The target is a DUF2577 domain-containing protein from Oscillospiraceae.

Target sequence: MSRWAVEMAEALRGDGSGGADGSWRFATVNTASPLTIKAHDQVISKYLYKSASLSLQAGDEVLVYETGVAFYIIAKVVPV

Starting antibody Fv: VH: QVQLQQSDAELVKPGASVKISCKASGYTFTSDYMHWAKQKPEQGLEWIGYINISNGRTKYNEKFKGKATLTADKSSSTAYMQLNSLTSEDSAVYFCKRFYDDHWGQGTTLTVSS VL: DIQMTQSPASLSVSVGETVTITCRASENIYNFLAWYQQKQGKSPQLLVYAAKKLDDGVPSRFSGSGSGTQYSLKINSLQSEDFGSYYCQHNQSTTLTFGGGTRLEIK

Structure prediction before any mutation:
């Protein structure tokens, strides 16, 4: 299991053993190919990772786990 | 036009403390992170840690816990690294780097000499 | 902690040659790997992230490859501006570790 997956599992459990340093946030897909997202007032194009099964297009709203070293796009969210 | 301007070179005595500054311009400082790295002469890069500017939370390389303290002042768009209990092993060039894009400060040379 | 072993430590080569620098991680780092270039007296600059993705403005003569624990940076047809030091760096987790570096010198 990758270390970021372990880090995320620790953050979700909240067990406090090393503390999760990242933050959960929403972002908007800016372009799909190449993949970029808009976070705060910036277009982010580097250190982006996503769940392999995600299919993204411009305008999609995504849940992102952001650390000081990478952005992990976890899910697409839609209103129901 | 993103710029990270670091403070001038420092010459200090062993046992002292120093505070190196990194003033940011040309981007939204308060929503980013600031990383710090150390490079001794003819040696490689070592990561020291980062600070999340938005909330002040820090992450340190274990080697630098107790040696380095990272802070930031949102109103002046300046990040700081304080180094304590200086020895000759702390003599190095220190760099700041933002996270969202690849922008580095110019480096600050610290010389610890008696 | 994840150990990064970079080789070779130095190379003497001529302009026009092809160079390969390798980086080995002590465990799988799932392509969470970057390559940096540092010219003498300058700050480091990102070349490659996610093992294979060239940063904006990086010439196509640079390429990253590998997976798992073994990664490489290849420089085709070296130019005079390519001499300097190269570092790999993992970013799997919330921490970072640099490789020991490779100094690339003119033969």
């Amino acid at each position: 299991m990758s270390r970021w997956a372990v880090e995320m599992a620790e953050a979700l459990r909240g067990d406090g053993s090393g503390g999760a340093d990242g933050s959960w946030r929403f972002a908007t897909v800016n372009t799909a190919s190449p993949l970029t997202i808009k976070a705060h007032d910036q277009v982010i194009s580097k250190y982006l990772y996503k769940s392999a099964s995600l299919s993204l297009q411009a305008g999609d709203e995504v849940l992102v786990y952001e650390t000081g070293v990478a952005f992990y796009i976890i899910a697409k969210v839609v209103p129901v | 036009q993103v710029q990270l301007q670091q403070s001038d070179a420092e010459l200090v005595k062993p046992g002292a403390s120093v505070k190196i500054s990194c003033k940011a311009s040309g981007y939204t400082f308060t929503s980013d992170y600031m990383h710090w790295a150390k490079q001794k002469p003819e040696q490689g890069l070592e990561w020291i840690g980062y600070i999340n500017i938005s909330n002040g939370r820090t992450k340190y390389n274990e080697k630098f816990k107790g040696k380095a303290t990272l802070t930031a002042d949102k109103s002046s768009s300046t990040a700081y690294m304080q180094l304590n209990s200086l020895t000759s092993e702390d003599s190095a060039v220190y760099f700041c780097k933002r996270f969202y894009d690849d922008h580095w400060g110019q480096g600050t040379t610290l010389t610890v000499s008696s | 902690d994840i150990q990064m072993t970079q080789s070779p430590a130095s190379l003497s080569v001529s302009v026009g040659e092809t160079v390969t620098i390798t980086c080995r991680a002590s465990e799988n780092i799932y392509n969470f790997l970057a390559w940096y270039q540092q010219k003498q007296g300058k700050s480091p600059q990102l070349l490659v992230y996610a093992a294979k993705k060239l940063d904006d403005g990086v010439p196509s003569r640079f390429s990253g490859s590998g997976s798992g624990t073994q990664y490489s940076l290849k420089i085709n047809s070296l130019q005079s501006e390519d001499f300097g030091s190269y570092y790999c760096q993992h970013n799997q987790s919330t921490t970072l570790t640099f490789g020991g570096g490779t100094r690339l010198e003119i033969k």

All structures and outcomes here are computed rather than measured, so every statement about binding is a prediction from a modeled interface.

Problem: Write H: and L: for the antibody's heavy and light chains, each numbered sequentially, and leave target residues unprefixed. How do the swaps H:Y100I and L:F32R affect the starting design?

Solution: The pair outperforms it in silico and becomes the running best. In CDR-H3, H:Y100 hydrogen bonds to H40 and E66 and also touches Q42, I44 and F71, whereas isoleucine keeps only the hydrophobic I44 and F71. In CDR-L1, L:F32 lies against W4, Y49 and Y72, and arginine retains just Y49. The shrinking contacts do not explain the gain, and neither swap can be credited alone.

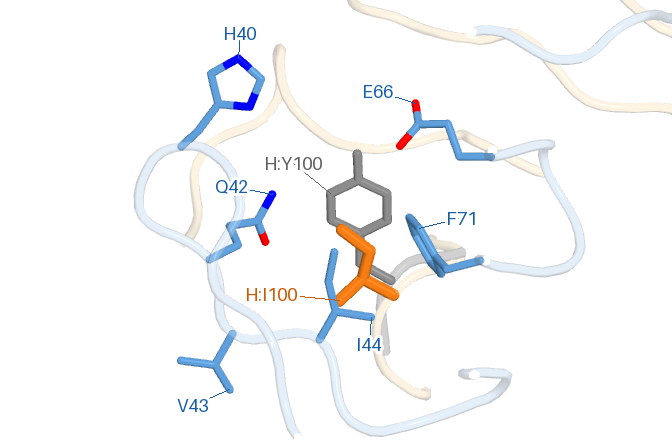
H:Y100I beside H40, I44, E66 and F71, with the old side chain gray, the new one orange and target residues blue. Throughout, dashed lines are the polar contacts of just the one model drawn; the description keeps to bonds found in a majority of the models.

Problem: What happens when CDR-H1 receives H:S31Y and H:Y33K?

Solution: The design ranks lower than the running best. Position H:31 touches H40 either way. Lysine at H:33 trades tyrosine's hydrogen bond to E66 for a salt bridge, while staying against T67 and G68. Charge pairing looks attractive, but a flexible lysine may fit this spot less well than a rigid ring.

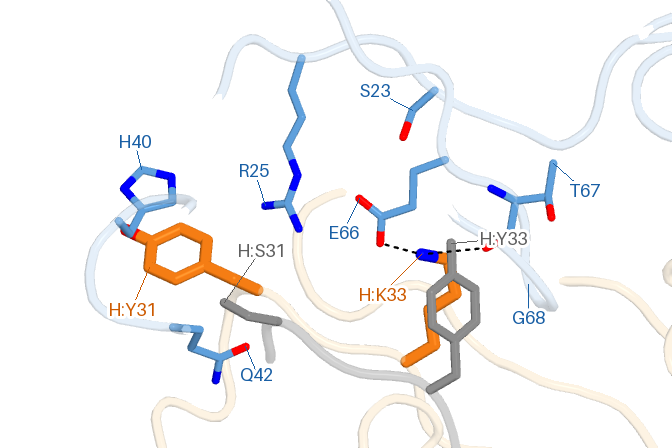
H:Y33K and H:S31Y near H40, E66, T67 and G68.

Problem: How do two tryptophans, H:D102W and L:E27W, fare?

Solution: They are predicted to impair binding sharply. H:D102 only grazes K46, and tryptophan there leans on both K46 and Y47. L:E27, however, gives up its salt bridge to R3 with no lasting contact in return. Removing two acids near basic target residues may cost more than the added surface supplies.

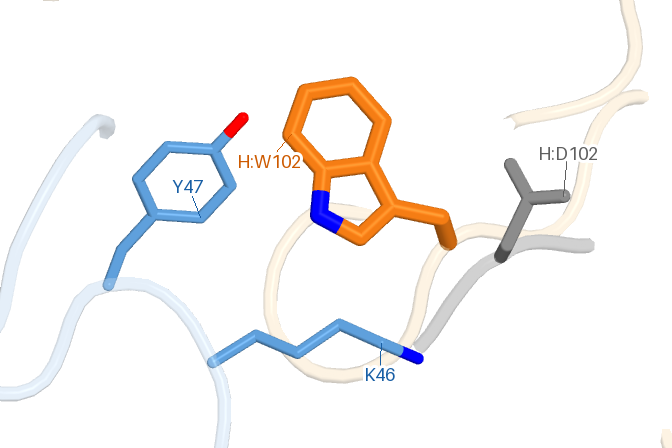
H:D102W next to K46 and Y47.

Problem: What is the effect of H:F99L with L:Y30V?

Solution: This design ranks higher and takes over as the running best. Leucine in CDR-H3 preserves phenylalanine's contacts with Y47, G68, V69 and F71, dropping only A70. Valine in CDR-L1 loses the tyrosine's contact with S2. A smaller hydrophobic group may settle more easily against the G68–V69 loop, though the trial does not separate the swaps.

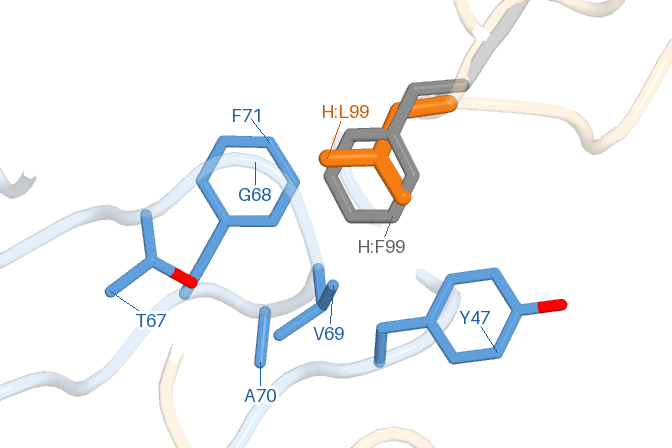
H:F99L among Y47, G68, V69, A70 and F71.

Problem: Where does the combination H:N52D, H:I100Y and L:T94G rank?

Solution: It ranks far lower. Aspartate at H:52 loses a faint contact with S23. The restored H:Y100 adds Q42 to its neighbors and forms backbone hydrogen bonds with S45 and K46, while L:G94 leaves the vicinity of D21, T67 and V69 to bond with the backbone of G14 and D15. The whole pose shifts, so the new bonds may reflect a poorer overall fit.

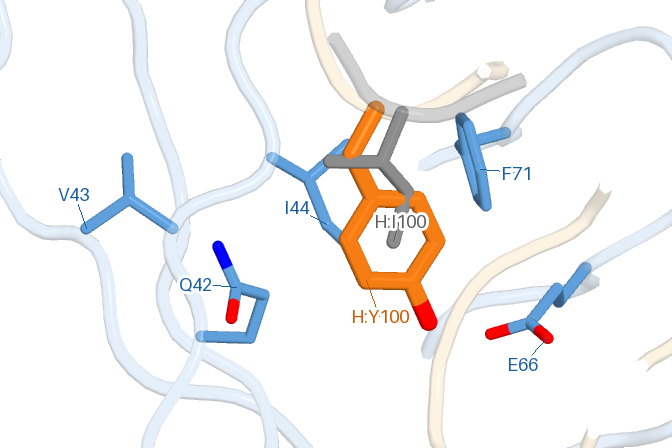
H:I100Y beside Q42, I44 and F71.

Problem: What follows from the hydrophobic swaps H:K59I and L:T94L?

Solution: The rank is about level, and the running best stays. Both original residues make only glancing contacts. Isoleucine in CDR-H2 now rests against D21, and leucine in CDR-L3 reaches E7, A20, T67 and V69. Some of these partners are charged, which may limit the value of covering them with hydrocarbon.

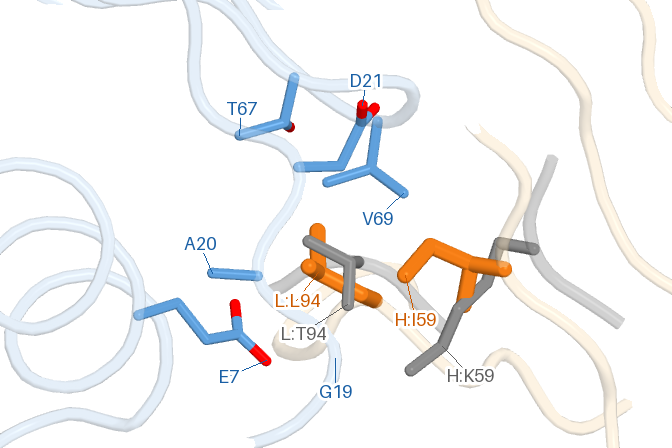
L:T94L and H:K59I near E7, A20, D21, T67 and V69.

Problem: How does the design respond to H:Y27H and L:S93F?

Solution: It underperforms in silico. L:S93 hardly reaches V69, whereas phenylalanine spreads across W4, E7, M8, A11 and Y72. Meanwhile, histidine at H:27 loses a light contact with Q42, and neighboring H:T28 lets go of Q42 too. Gains at one edge of the interface may be outweighed by losses at another.

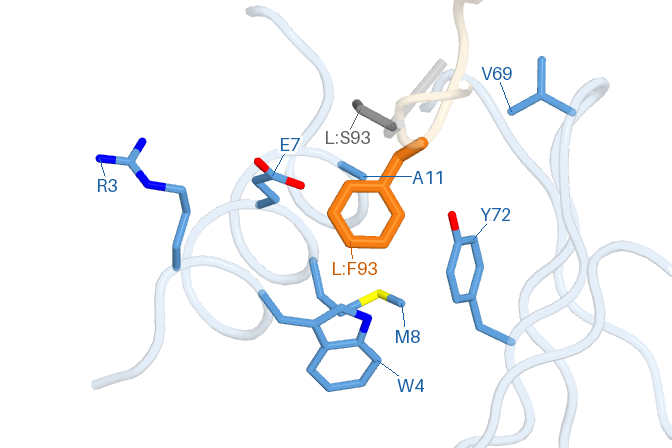
L:S93F beside W4, E7, M8, A11 and Y72.

Problem: What do three phenylalanines, H:Y33F, H:L99F and L:R32F, do?

Solution: Together they are predicted to impair binding. H:F99 regains A70, and L:F32 regains W4 and Y72, but both undo swaps from earlier gains. H:F33 still touches T67 and G68, yet without a hydroxyl it loses the hydrogen bonds to E66 and the T67 backbone. That loss is a plausible contributor.

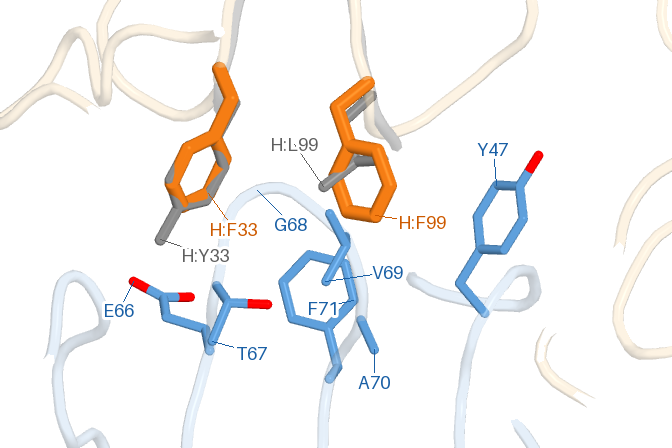
H:L99F and H:Y33F near Y47, E66, G68, A70 and F71.

Problem: How do H:Y50F, L:Q92L and L:T95P compare with the running best?

Solution: They outperform it in silico, and all three are carried forward. In CDR-H2, phenylalanine stays against G68 but loses tyrosine's hydrogen bonds to D21 and the G68 backbone. In CDR-L3, leucine meets R3, where glutamine had no lasting partner. Position L:95 makes no stable contact before or after, though proline may stiffen the loop. L:R32 also gains hydrogen bonds to Y49 and Y72. Any of these changes could contribute.

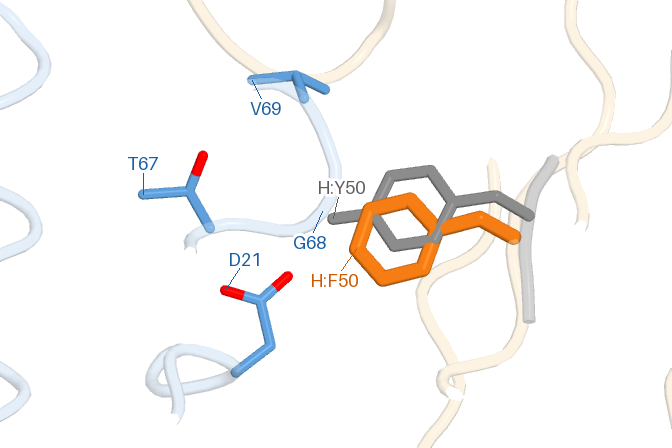
H:Y50F beside D21 and G68.

Problem: What comes of pairing H:Y33S with H:I100W?

Solution: The design falls far below the running best in rank. Serine keeps the hydrogen bond to E66 but loses the ring's contact with E66 and G68. Tryptophan adds Q42 to isoleucine's I44 and F71, while H:D102 loses its hydrogen bond to Y47. As with tyrosine, a large ring at H:100 may be an awkward fit.

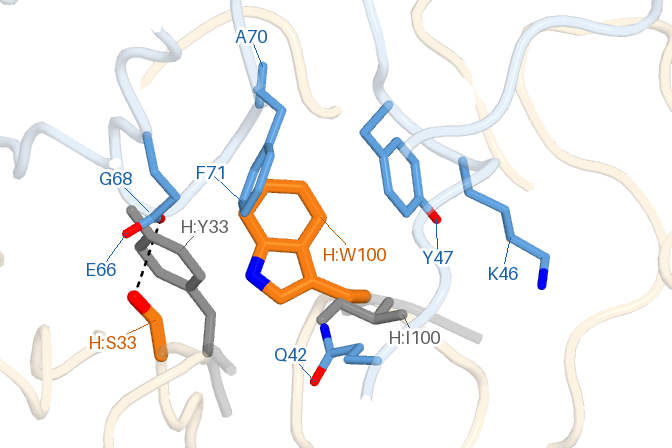
H:I100W and H:Y33S near Q42, Y47, E66, G68 and F71.

Problem: What is predicted for L:R32H, L:L92N and L:L96I?

Solution: This trio ranks lower. Histidine stays against both target tyrosines and bonds to Y72, but lacks arginine's hydrogen bond to Y49. Asparagine only brushes R3 and W4, giving up leucine's firmer contact with R3. Position L:96 touches V69 either way, so the first two swaps are the likelier causes.

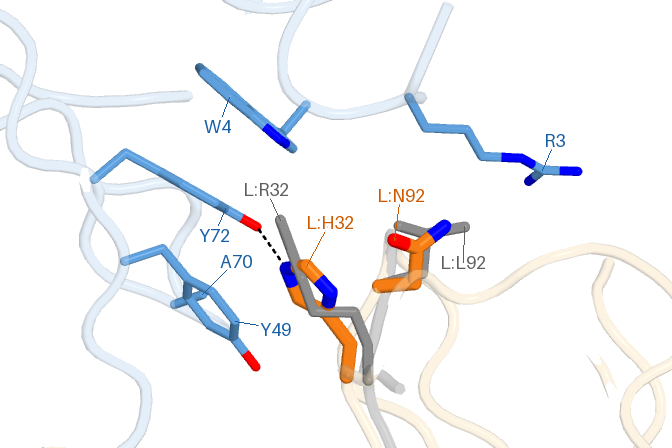
L:R32H and L:L92N near R3, W4, Y49 and Y72.

Problem: How does the running best change with H:S31E and H:D102I?

Solution: Binding is predicted to weaken. Glutamate keeps the backbone hydrogen bond from H:31 to R25 and adds a bond to H40. Isoleucine replaces the hydrogen bond between H:D102 and Y47 with nonpolar contact. Losing that polar pairing may matter more than gaining H40.

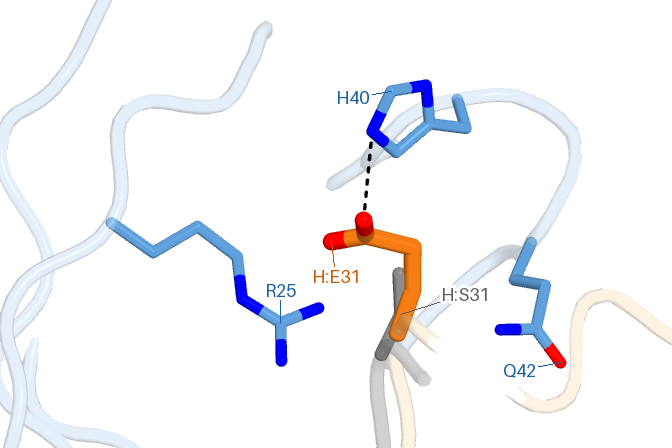
H:S31E beside R25 and H40.

Problem: What results from H:D102A together with L:R32D?

Solution: The pair underperforms by a wide margin in silico. Alanine cannot hydrogen bond to Y47 and scarcely reaches it. The short aspartate at L:32 still bonds to Y49 but loses Y72 altogether. Both swaps thus loosen the hold on a target tyrosine, which probably contributes to the drop.

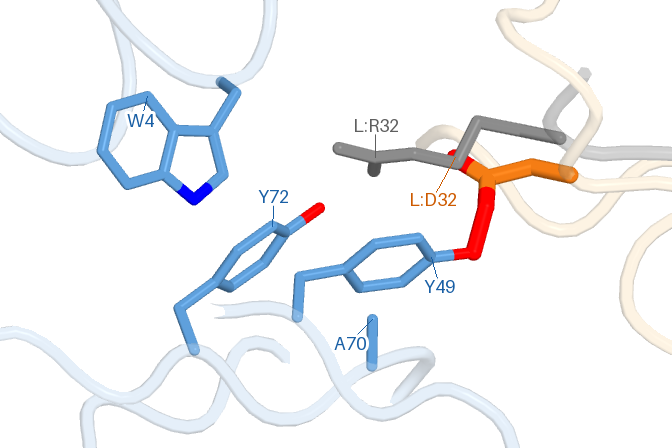
L:R32D near Y49 and Y72.

Problem: How do H:F50Y, H:D101R and L:R32F perform as a set?

Solution: They rank much lower. H:Y50 recovers its hydrogen bond to D21 and adds contact with V69. L:F32 lies against Y49 and Y72 but cannot bond to either as arginine does. At H:101, a faint contact with K46 gives way to a faint one with V43, and a positive charge near that lysine may be unfavorable.

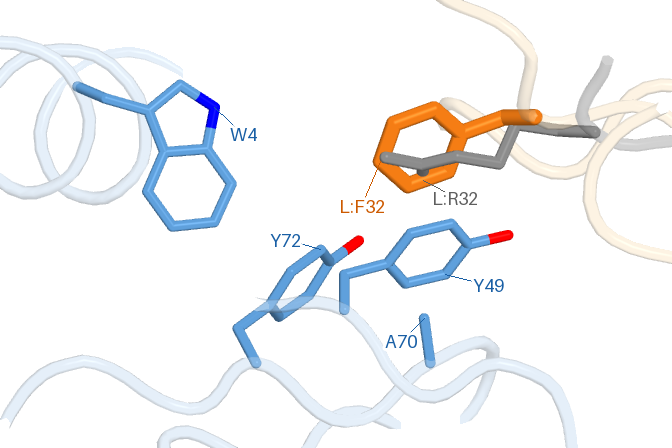
L:R32F beside Y49 and Y72.

Problem: What happens with H:L99F, L:L92R and L:S93I?

Solution: The swaps are predicted to impair binding severely. H:F99 picks up A70 again, while neighboring H:I100 loses I44. Arginine at L:92 leaves R3 for a salt bridge with E10, and isoleucine at L:93 forfeits serine's hydrogen bond to R3, only skimming D15. The new salt bridge appears to be poor compensation for releasing R3.

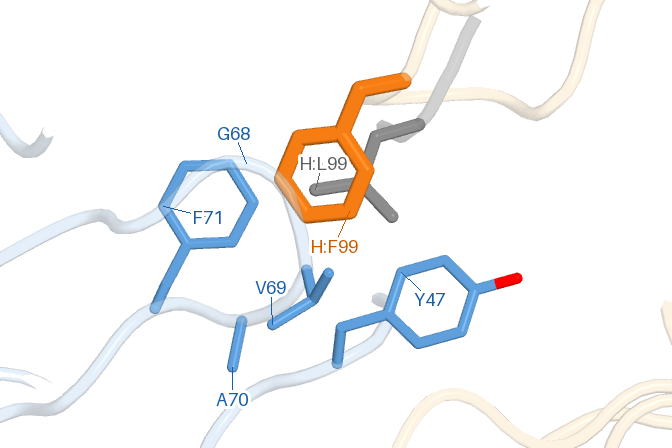
H:L99F among Y47, G68, V69, A70 and F71.

Problem: Where does H:F50I with L:L92R stand?

Solution: It ranks far beneath the running best. Isoleucine touches G68 just as phenylalanine does. L:R92 again abandons R3, this time resting against E10, and CDR-H1 loses contacts with Q42 and R25. Repulsion between L:R92 and R3 would fit both trials containing this swap, although neither isolates it.

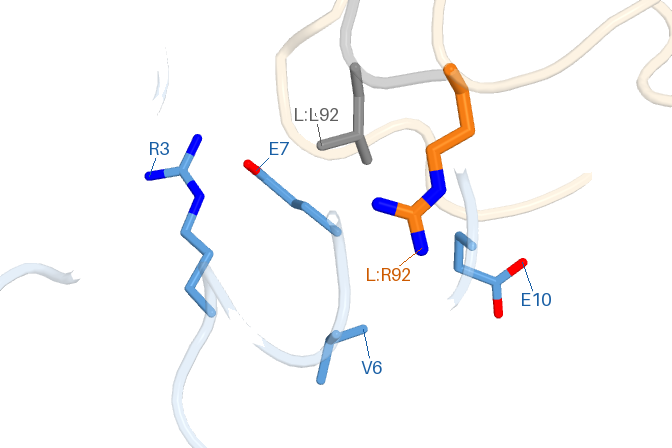
L:L92R near R3 and E10.

Problem: What is the outcome of H:F50Y with L:R32Q?

Solution: The design underperforms in silico. H:Y50 again bonds to D21 and reaches V69, and as in the earlier H:F50Y trial, heavy-chain contacts with S23, R25 and Q42 are lost. Glutamine lies against both tyrosines but hydrogen bonds only to Y72. Arginine's longer reach and extra donors may suit this pair better.

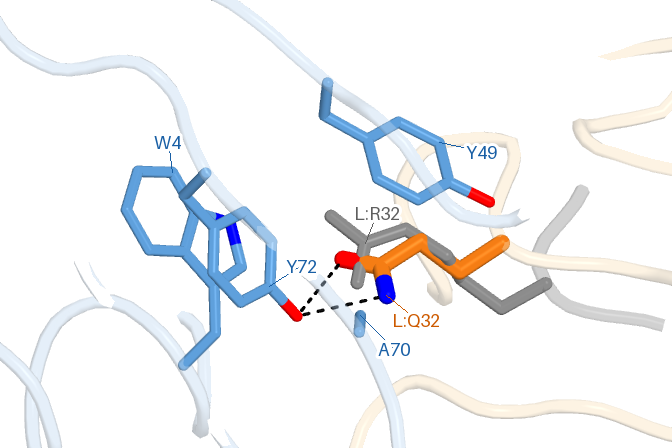
L:R32Q beside Y49 and Y72.

Problem: How do the CDR-H1 swaps H:T28L and H:Y33S fare?

Solution: They rank lower. Leucine touches H40 but gives up threonine's contact and backbone hydrogen bond with Q42. Serine again keeps the E66 bond without covering G68. The drop is smaller than when H:Y33S accompanied H:I100W, hinting that the tryptophan carries a cost of its own.

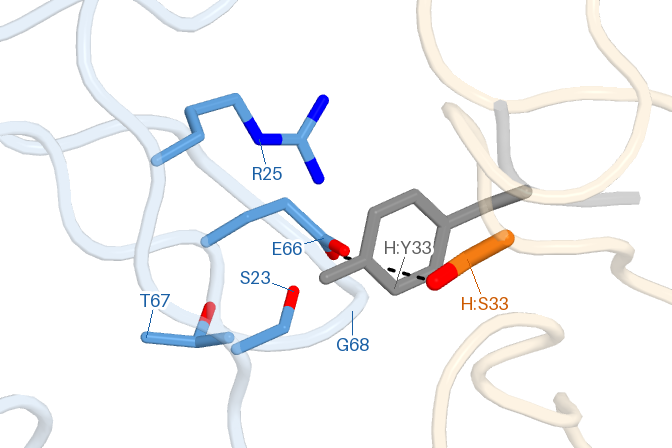
H:Y33S near E66, T67 and G68.

The overall best design carries H:Y50F, H:F99L, H:Y100I, L:Y30V, L:F32R, L:Q92L and L:T95P. It ranks far higher than the start, and its modeled interface is a confident one.

Final sequence: VH: QVQLQQSDAELVKPGASVKISCKASGYTFTSDYMHWAKQKPEQGLEWIGFINISNGRTKYNEKFKGKATLTADKSSSTAYMQLNSLTSEDSAVYFCKRLIDDHWGQGTTLTVSS VL: DIQMTQSPASLSVSVGETVTITCRASENIVNRLAWYQQKQGKSPQLLVYAAKKLDDGVPSRFSGSGSGTQYSLKINSLQSEDFGSYYCQHNLSTPLTFGGGTRLEIK

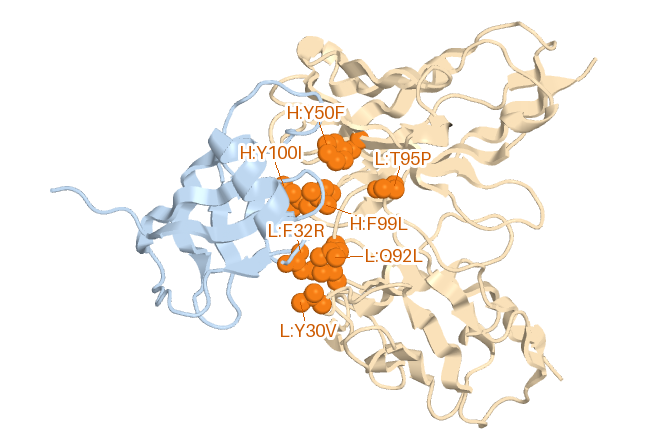
The final complex, with the target pale blue, the binder pale orange and side chains that differ from the start shown as orange spheres.

Because every trial combines swaps, the preferences at individual positions are inferences. At the center, the predictions favor aliphatic side chains over aromatic rings: H:L99 against Y47, G68, V69 and F71, and H:I100 against I44 and F71. Beside them, H:F50 covers G68, H:H35 bonds to its backbone, and L:L96 meets V69.

Around this core, the predictions favor specific polar partners. H:Y33 supplies both a ring for G68 and a hydroxyl for E66, L:R32 bonds to Y49 and Y72, and H:D102 bonds to Y47. L:D55 pairs with K46, while H:T28 and H:R98 hold Q42. On the target's helix, R3 is served by nonpolar L:L92 and the small hydrogen-bonding L:S93.

The predictions argue against large rings at H:99 and H:100, arginine at L:92 or H:101, and replacing H:Y33, L:R32 or H:D102 with any of the alternatives tried. They also give little reason to chase extra contacts at the edges, especially when the hold on R3, Q42 or the target's tyrosines is lost in exchange.